Editing a minibinder against a molybdopterin-binding oxidoreductase domain

The surface covered by the binder was a patch of loops and strands on the oxidoreductase molybdopterin-binding domain-containing protein of an Acetobacteraceae bacterium. It presented a methionine, histidines, arginines, a tyrosine and an aspartate to a helical binder of 65 residues. No binder here was made or assayed; all structures and binding effects were predicted.

Target sequence: MRRFAAPALLAAGLLLGAGPAPAPDTALVIEDGPQHELRVTAADLGRLPQTEESVSFESMHGRTTATYSGVKLWTLLEQAGGLATMPRDRVGKVLMATGRDGYTAALALAELDPEFEGKKVLIANTADGRPMADGGLRLVVPGDQRGGRSVHDLVRIVVR

Starting binder: SEISDNDWDRLDQAEFRGDGEALAEVVSGFSEEAAEEVLRAAAKVMPPERFRAFRRALEEALRRR

Predicted structure:
Amino acid sequence: MRRFAAPALLAAGLLLGAGPAPAPDTALVIEDGPQHELRVTAADLGRLPQTEESVSFESMHGRTTATYSGVKLWTLLEQAGGLATMPRDRVGKVLMATGRDGYTAALALAELDPEFEGKKVLIANTADGRPMADGGLRLVVPGDQRGGRSVHDLVRIVVR
Amino acid sequence: SEISDNDWDRLDQAEFRGDGEALAEVVSGFSEEAAEEVLRAAAKVMPPERFRAFRRALEEALRRR
Repeated sequence: MRRFAAPALLAAGLLLGAGPAPAPDTALVIEDGPQHELRVTAADLGRLPQTEESVSFESMHGRTTATYSGVKLWTLLEQAGGLATMPRDRVGKVLMATGRDGYTAALALAELDPEFEGKKVLIANTADGRPMADGGLRLVVPGDQRGGRSVHDLVRIVVR
Repeated sequence: SEISDNDWDRLDQAEFRGDGEALAEVVSGFSEEAAEEVLRAAAKVMPPERFRAFRRALEEALRRR
């Protein structure tokens, strides 16, 4: 993009040395308190261990079954680094999962926690062997009867 | 069918949320045949009151496009 009246080398240096801006390739942000933010790209997700889950739920056109692949949300929470060491200090936490359009679903952290329910909740980029149609991420919540917590175009998770 | 798996997923979530704007976005390019297929499928699984509410929402969404 051309700058109007951009001066000398100093202006160019400022453009190159600007502090971190929101990366346009960020696919998901995880916030676990003020000290623990994790920004994840699609490439980052591709480098992490992949998990496959077949899920089934009641939909408006009958029982829907799909096989999703992606990264366990628990893996990303571990990488964010905000998980308390003692299970006692984790059991009361809630996750707020938000899609691009602002739609938000809640999960108890204990649903994912290996010391409690241990659901393999996924951040999925693949369904039935194919990339998501829009290239976005899907929250996959195994065991729900309806699909309303399976957030489309997931962009943000906040631990509270 | 004209309605993809992704379309069905988005339709289901829009109906669950009661989100008429999301519904309108999904159906913006649907033919009359596709809209009829959606209604037939919903009628098979929804209780009558839920179906009537959904039909009203779908009709409104189709008018917006």

Each variant was compared with the parent, the best design up to that point, initially the starting binder. Below, residues numbered up to 54 belong to the binder, and those from 57 upward to the target.

The first variant was Arg17Phe/Val45Gln. Arg17 had formed a salt bridge with the target's Asp101 and lain against Tyr103, while Val45 touched Met60. Under these edits, predicted binding was worse. Gln45 reached Met60, His61 and Gly62, but Phe17 found no stable partner. Although Arg10 took over Asp101, the binder's Glu15 lost its salt bridge to Arg146, suggesting an imperfect compensation.

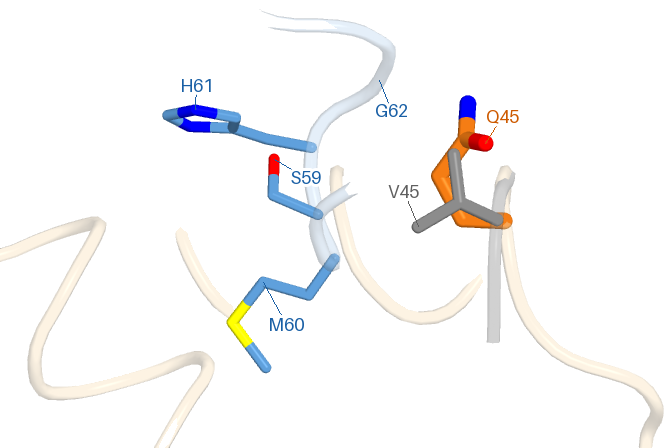
Val45Gln beside target Ser59, Met60, His61 and Gly62, with the old side chain gray, the new one orange and target residues blue. Only one of the repeated predictions is pictured each time, with dashes for its possible hydrogen bonds; some don't hold up in repeat predictions, and the text doesn't count them.

In Phe16Tyr/Arg17Met, Phe16 had rested on the target's Arg146 and Gly148, next to the Arg17 salt bridge. The variant was predicted to bind less avidly than the parent. It could not be placed reliably, so its contacts were unknown, but uncharged methionine could not have replaced the ion pair with Asp101.

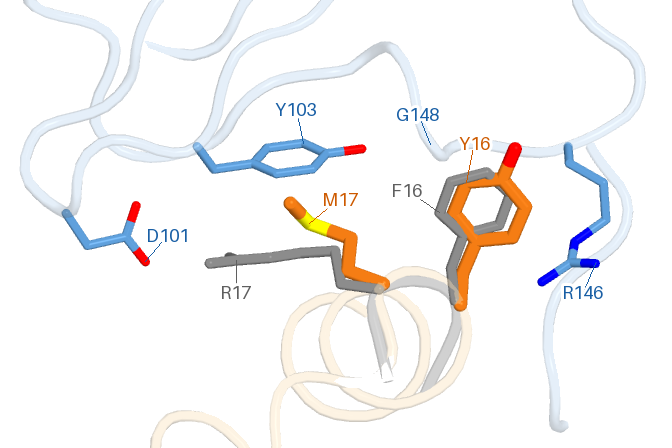
Phe16Tyr/Arg17Met laid onto the parent's pose, near target Asp101, Tyr103 and Arg146.

Asp12Thr/Gln13Arg changed two hydrogen-bonding residues. Asp12 had bonded to the target's Met60 backbone, and Gln13 to His152 and the Ser150 backbone. In the model, the pair appeared to impair binding severely. No dependable arrangement emerged. Removing an acid and adding a base probably suited this arginine-bearing surface poorly.

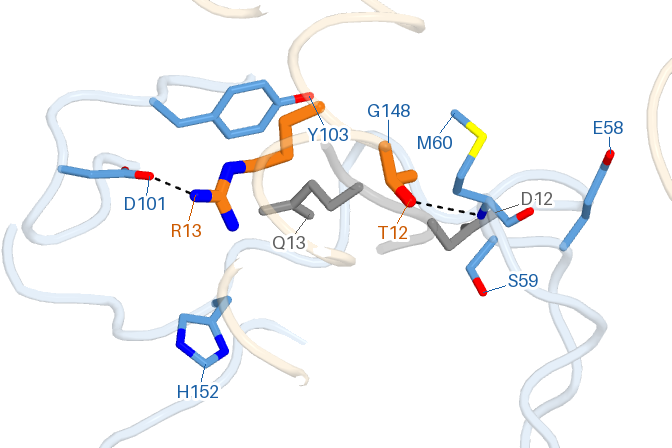
Asp12Thr/Gln13Arg with target Ser59, Met60, Tyr103 and His152.

Arg50Ala/Phe54Ile replaced an arginine near the target's like-charged Arg146 and a ring lying on Met60. Introducing it gave looser predicted binding. Neither new residue held a contact, so any relief of repulsion may have been outweighed by lost packing.

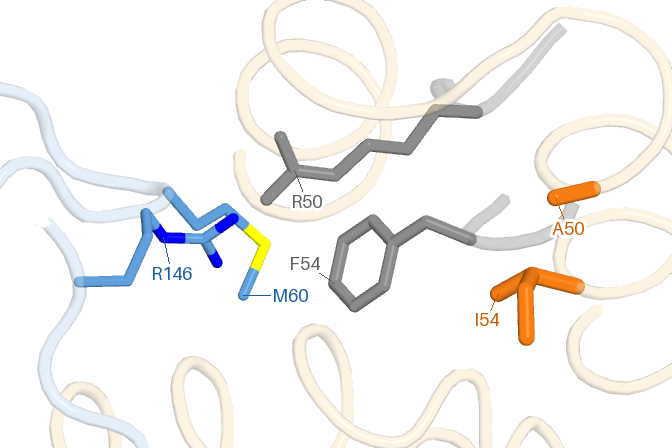
Arg50Ala/Phe54Ile near target Met60 and Arg146.

Trp8Ser/Arg50Leu changed the same arginine along with Trp8, which had covered the target's Met60 and His61. Modelled in complex, this variant seemed a much weaker binder. Its position was unresolved. Serine offers little of tryptophan's broad nonpolar face, making Trp8Ser the likelier cause, though it was not isolated.

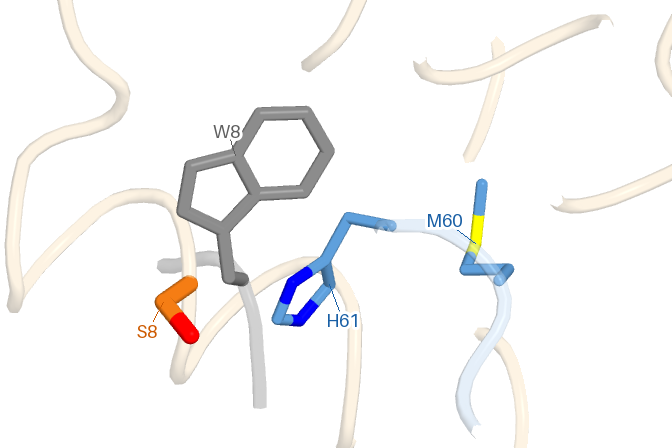
Trp8Ser beside target Met60 and His61.

Phe16Met/Arg17Met put flexible, neutral chains in place of the ring on Arg146 and the partner of Asp101. Against the target, it was predicted to perform worse than the parent. No trustworthy complex resulted. Loss of the Arg17 charge was again a plausible cause.

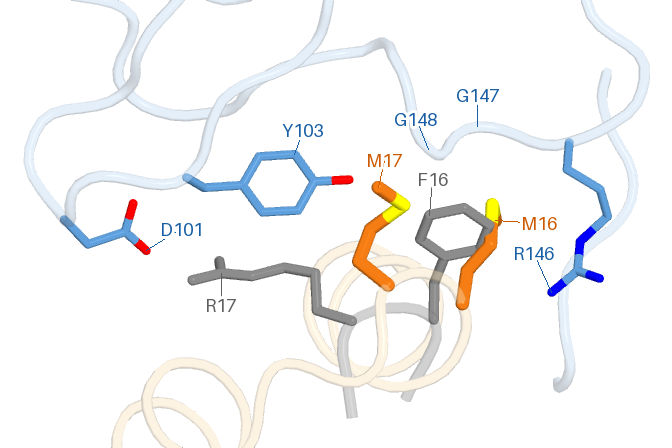
Phe16Met/Arg17Met with target Asp101, Tyr103, Arg146 and Gly148.

In Arg10Gln/Ala42Lys, the old residues had only grazed the target, Arg10 at His152 and Ala42 at Met60. Under these edits, computed binding was far worse. The binder's placement was uncertain, and such slight original contacts did not explain the drop.

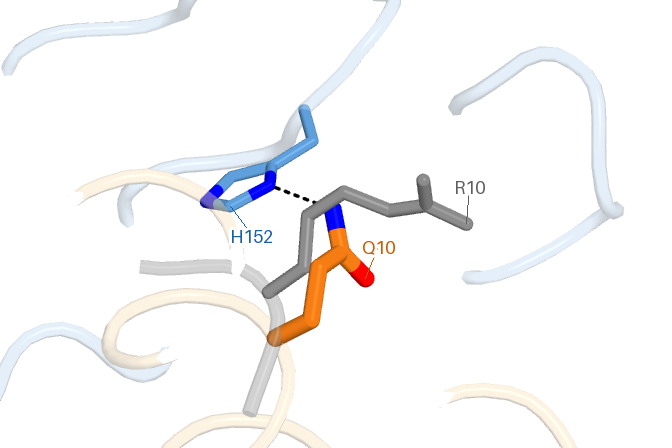
Arg10Gln beside target His152.

Gln13Leu/Val45Ala altered the hydrogen-bonding partner of the target's Ser150 and His152, and a valine on Met60. The variant was expected to bind less avidly than the parent. It settled into no clear position. Leucine's side chain cannot hydrogen-bond and alanine covers less surface, so either could have contributed.

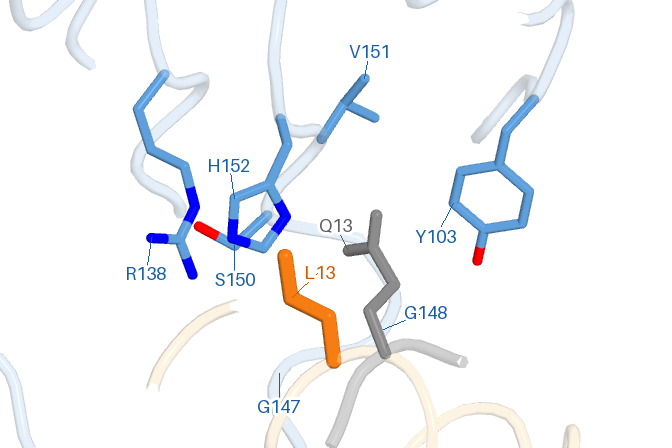
Gln13Leu laid onto the parent's pose, near target Ser150 and His152.

Leu11Thr/Phe54Ile involved two residues facing the target's Met60, Leu11 marginally and Phe54 more closely. The edits appeared to impair modelled binding greatly. No reliable complex was obtained. Shorter, beta-branched side chains may have weakened both the helices and the packing around the methionine.

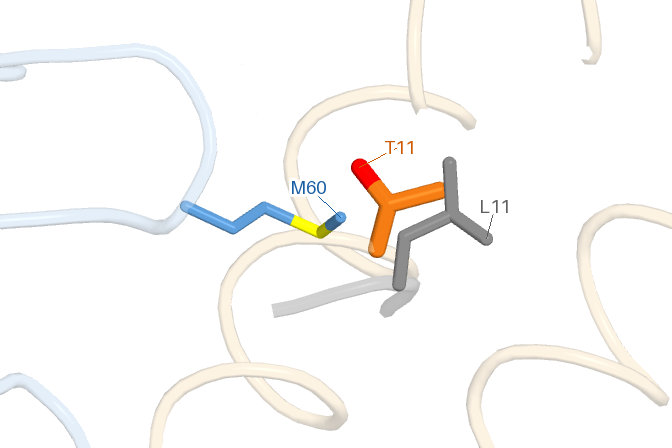
Leu11Thr laid onto the parent's pose, beside target Met60.

Arg10Phe/Asp12Asn replaced the arginine brushing the target's His152 and the aspartate against Ser59 and Met60. Introducing it loosened predicted binding. The new contacts could not be read with confidence. Asparagine keeps aspartate's shape, so the missing charge may have mattered, as may the edit to Arg10.

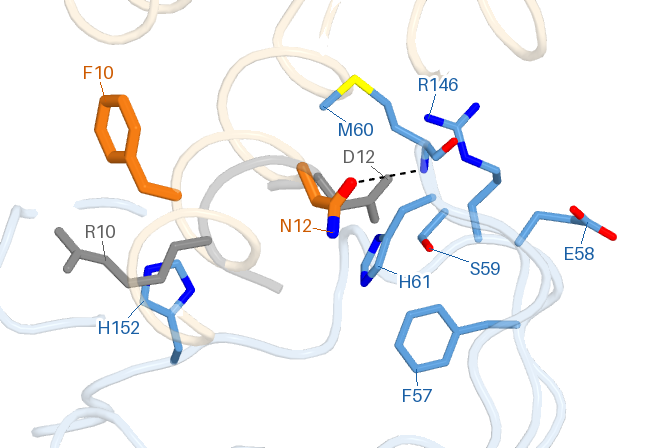
Arg10Phe/Asp12Asn with target Ser59, Met60, His61 and His152.

In Leu11Val/Glu15Asn, Leu11 had skimmed the target's Met60, and Glu15 had paired with Arg146. The modelled variant seemed a weaker binder. Its docking was ambiguous, but a short, neutral asparagine could not have preserved the salt bridge.

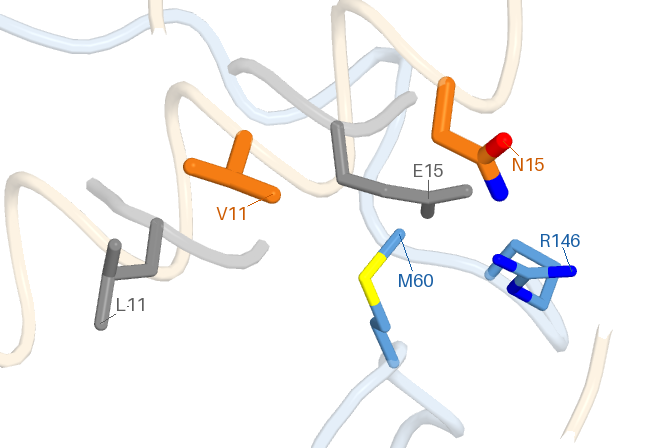
Leu11Val/Glu15Asn near target Met60 and Arg146.

Phe16Glu/Ala41Glu placed acids where Phe16 had touched the target's Arg146 and Gly148, and Ala41 its His61. It was predicted to perform worse than the parent. Glu16 formed a salt bridge with Arg146, and Glu41 still touched His61. An exposed ion pair perhaps repaid less than the ring's packing had.

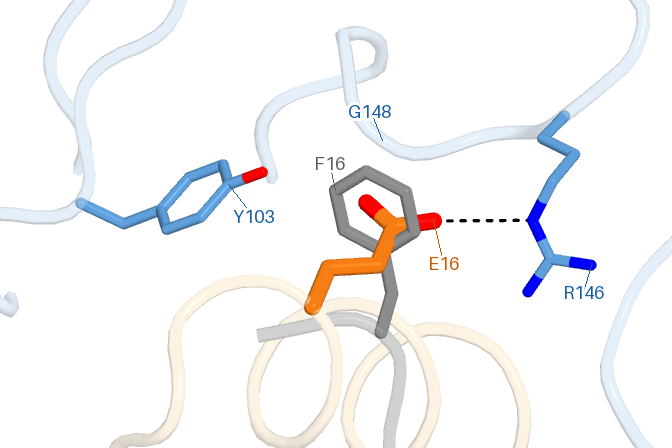
Phe16Glu with target Tyr103, Arg146 and Gly148.

Phe16Tyr/Ala41Gly revisited those positions, adding a hydroxyl to the ring on Arg146 and removing the methyl against His61. Under these edits, predicted binding was better, and the variant became the parent. The binder shifted: Tyr16 hydrogen-bonded to the target's Gly147 backbone, Arg17 bonded to the Thr104 backbone, and Ala42 met Met60, although Asp9 lost its salt bridge to Arg138. Glycine may have allowed a closer approach. The earlier Tyr16 variant had lacked both Arg17 and Gly41, so neither edit could be credited alone.

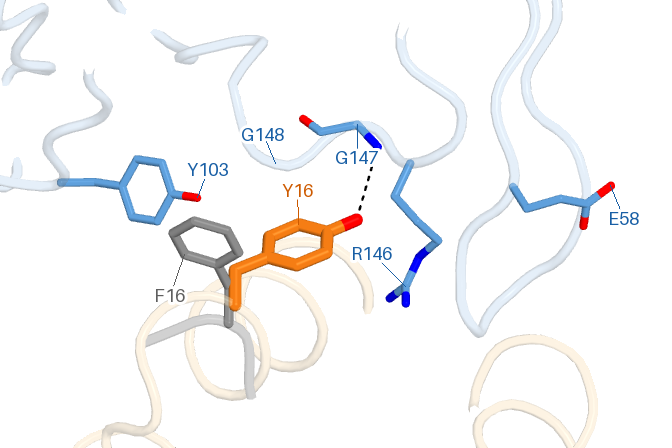
Phe16Tyr near target Arg146, Gly147 and Gly148, with the old binder laid onto the new pose.

Next came Gln13Asp/Val26Ile. Gln13 now lay against the target's Tyr103, while Val26, in the second helix, had no lasting target contact. The variant was predicted to bind far more avidly than the parent, and both edits were kept. Asp13 sat against His152, Asp9 regained Arg138, Asp12 traded its Met60 backbone bond for one to His61, and Glu15 reached Met60. A short acid plausibly suited this basic neighborhood, though Ile26, still away from the target, might have helped through the fold.

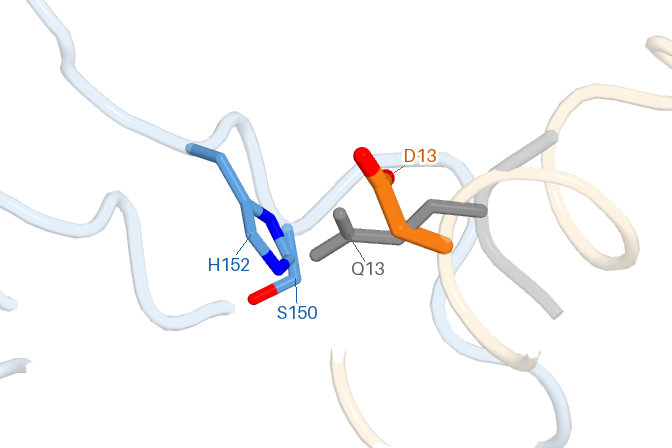
Gln13Asp near target Ser150 and His152, with the old binder laid onto the new pose.

Asp13Glu/Arg17Tyr lengthened the acid on the target's His152 and replaced the arginine engaging Asp101 and Tyr103. The edits appeared to impair modelled binding sharply. The binder moved, leaving Glu13 just within reach of Arg146 and Tyr17 without a partner; Trp8 left Met60, and Asp9 lost Arg138 and His152. Losing Arg17 probably contributed, so the longer acid could not be judged separately.

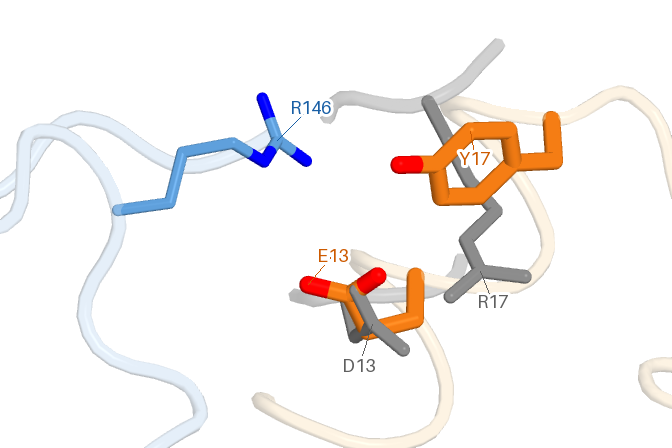
Asp13Glu/Arg17Tyr with target Arg146, the old binder laid onto the new pose.

In Asn6Asp/Tyr16Phe, Asn6 had scarcely reached the target's Ala133, while Tyr16 lay on Phe57, Ser59, Arg146 and Gly147. Introducing the pair gave tighter predicted binding, and both edits were kept. Asp6 rested on Ala133 and Phe16 retained the same neighbors, suggesting that the hydroxyl was dispensable here. The added negative charge may have helped, but the contacts did not clearly explain the gain.

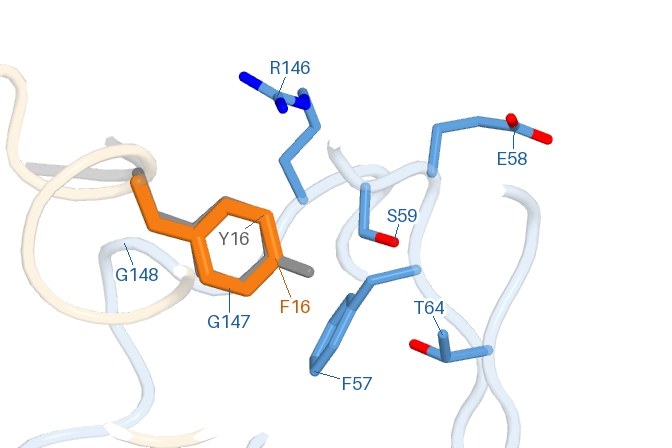
Tyr16Phe among target Phe57, Ser59, Arg146 and Gly147.

That variant was the best overall, with a confidently modelled interface and far better predicted binding than the start. It carried Asn6Asp/Gln13Asp/Val26Ile/Ala41Gly, with position 16 back at phenylalanine.

Final binder: SEISDDDWDRLDDAEFRGDGEALAEIVSGFSEEAAEEVLRGAAKVMPPERFRAFRRALEEALRRR

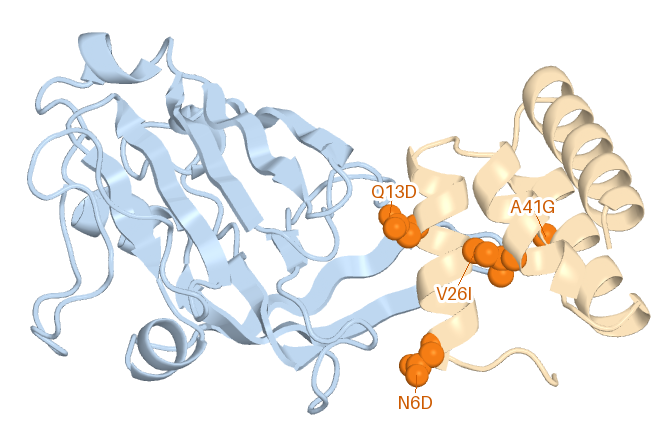
The final complex, with the target pale blue, the binder pale orange and side chains that differ from the start as orange spheres.

The predictions favored a largely acidic first helix: Asp9 for the target's Arg138 and His152, Asp12 for His61, a short Asp13 against His152, Glu15 for Arg146, and Asp6 by Ala133. Position 17 called for a positive charge facing Asp101, since every variant lacking that arginine fared worse. Position 16 suited an aromatic ring across Phe57, Ser59, Arg146 and Gly147. The target's Met60 was best surrounded by nonpolar side chains, with Trp8 joined by Leu23, Val38 and Val45, and position 41 did well when small.

The predictions argued against neutralizing Asp12 or Glu15, putting a basic or nonpolar residue at 13, trading the ring at 16 for an acid, or shrinking the side chains around Met60. Removing Arg50 brought no gain in the pairs tried, despite its nearness to the target's Arg146. Because every variant carried two edits, these preferences for single positions remained inferences.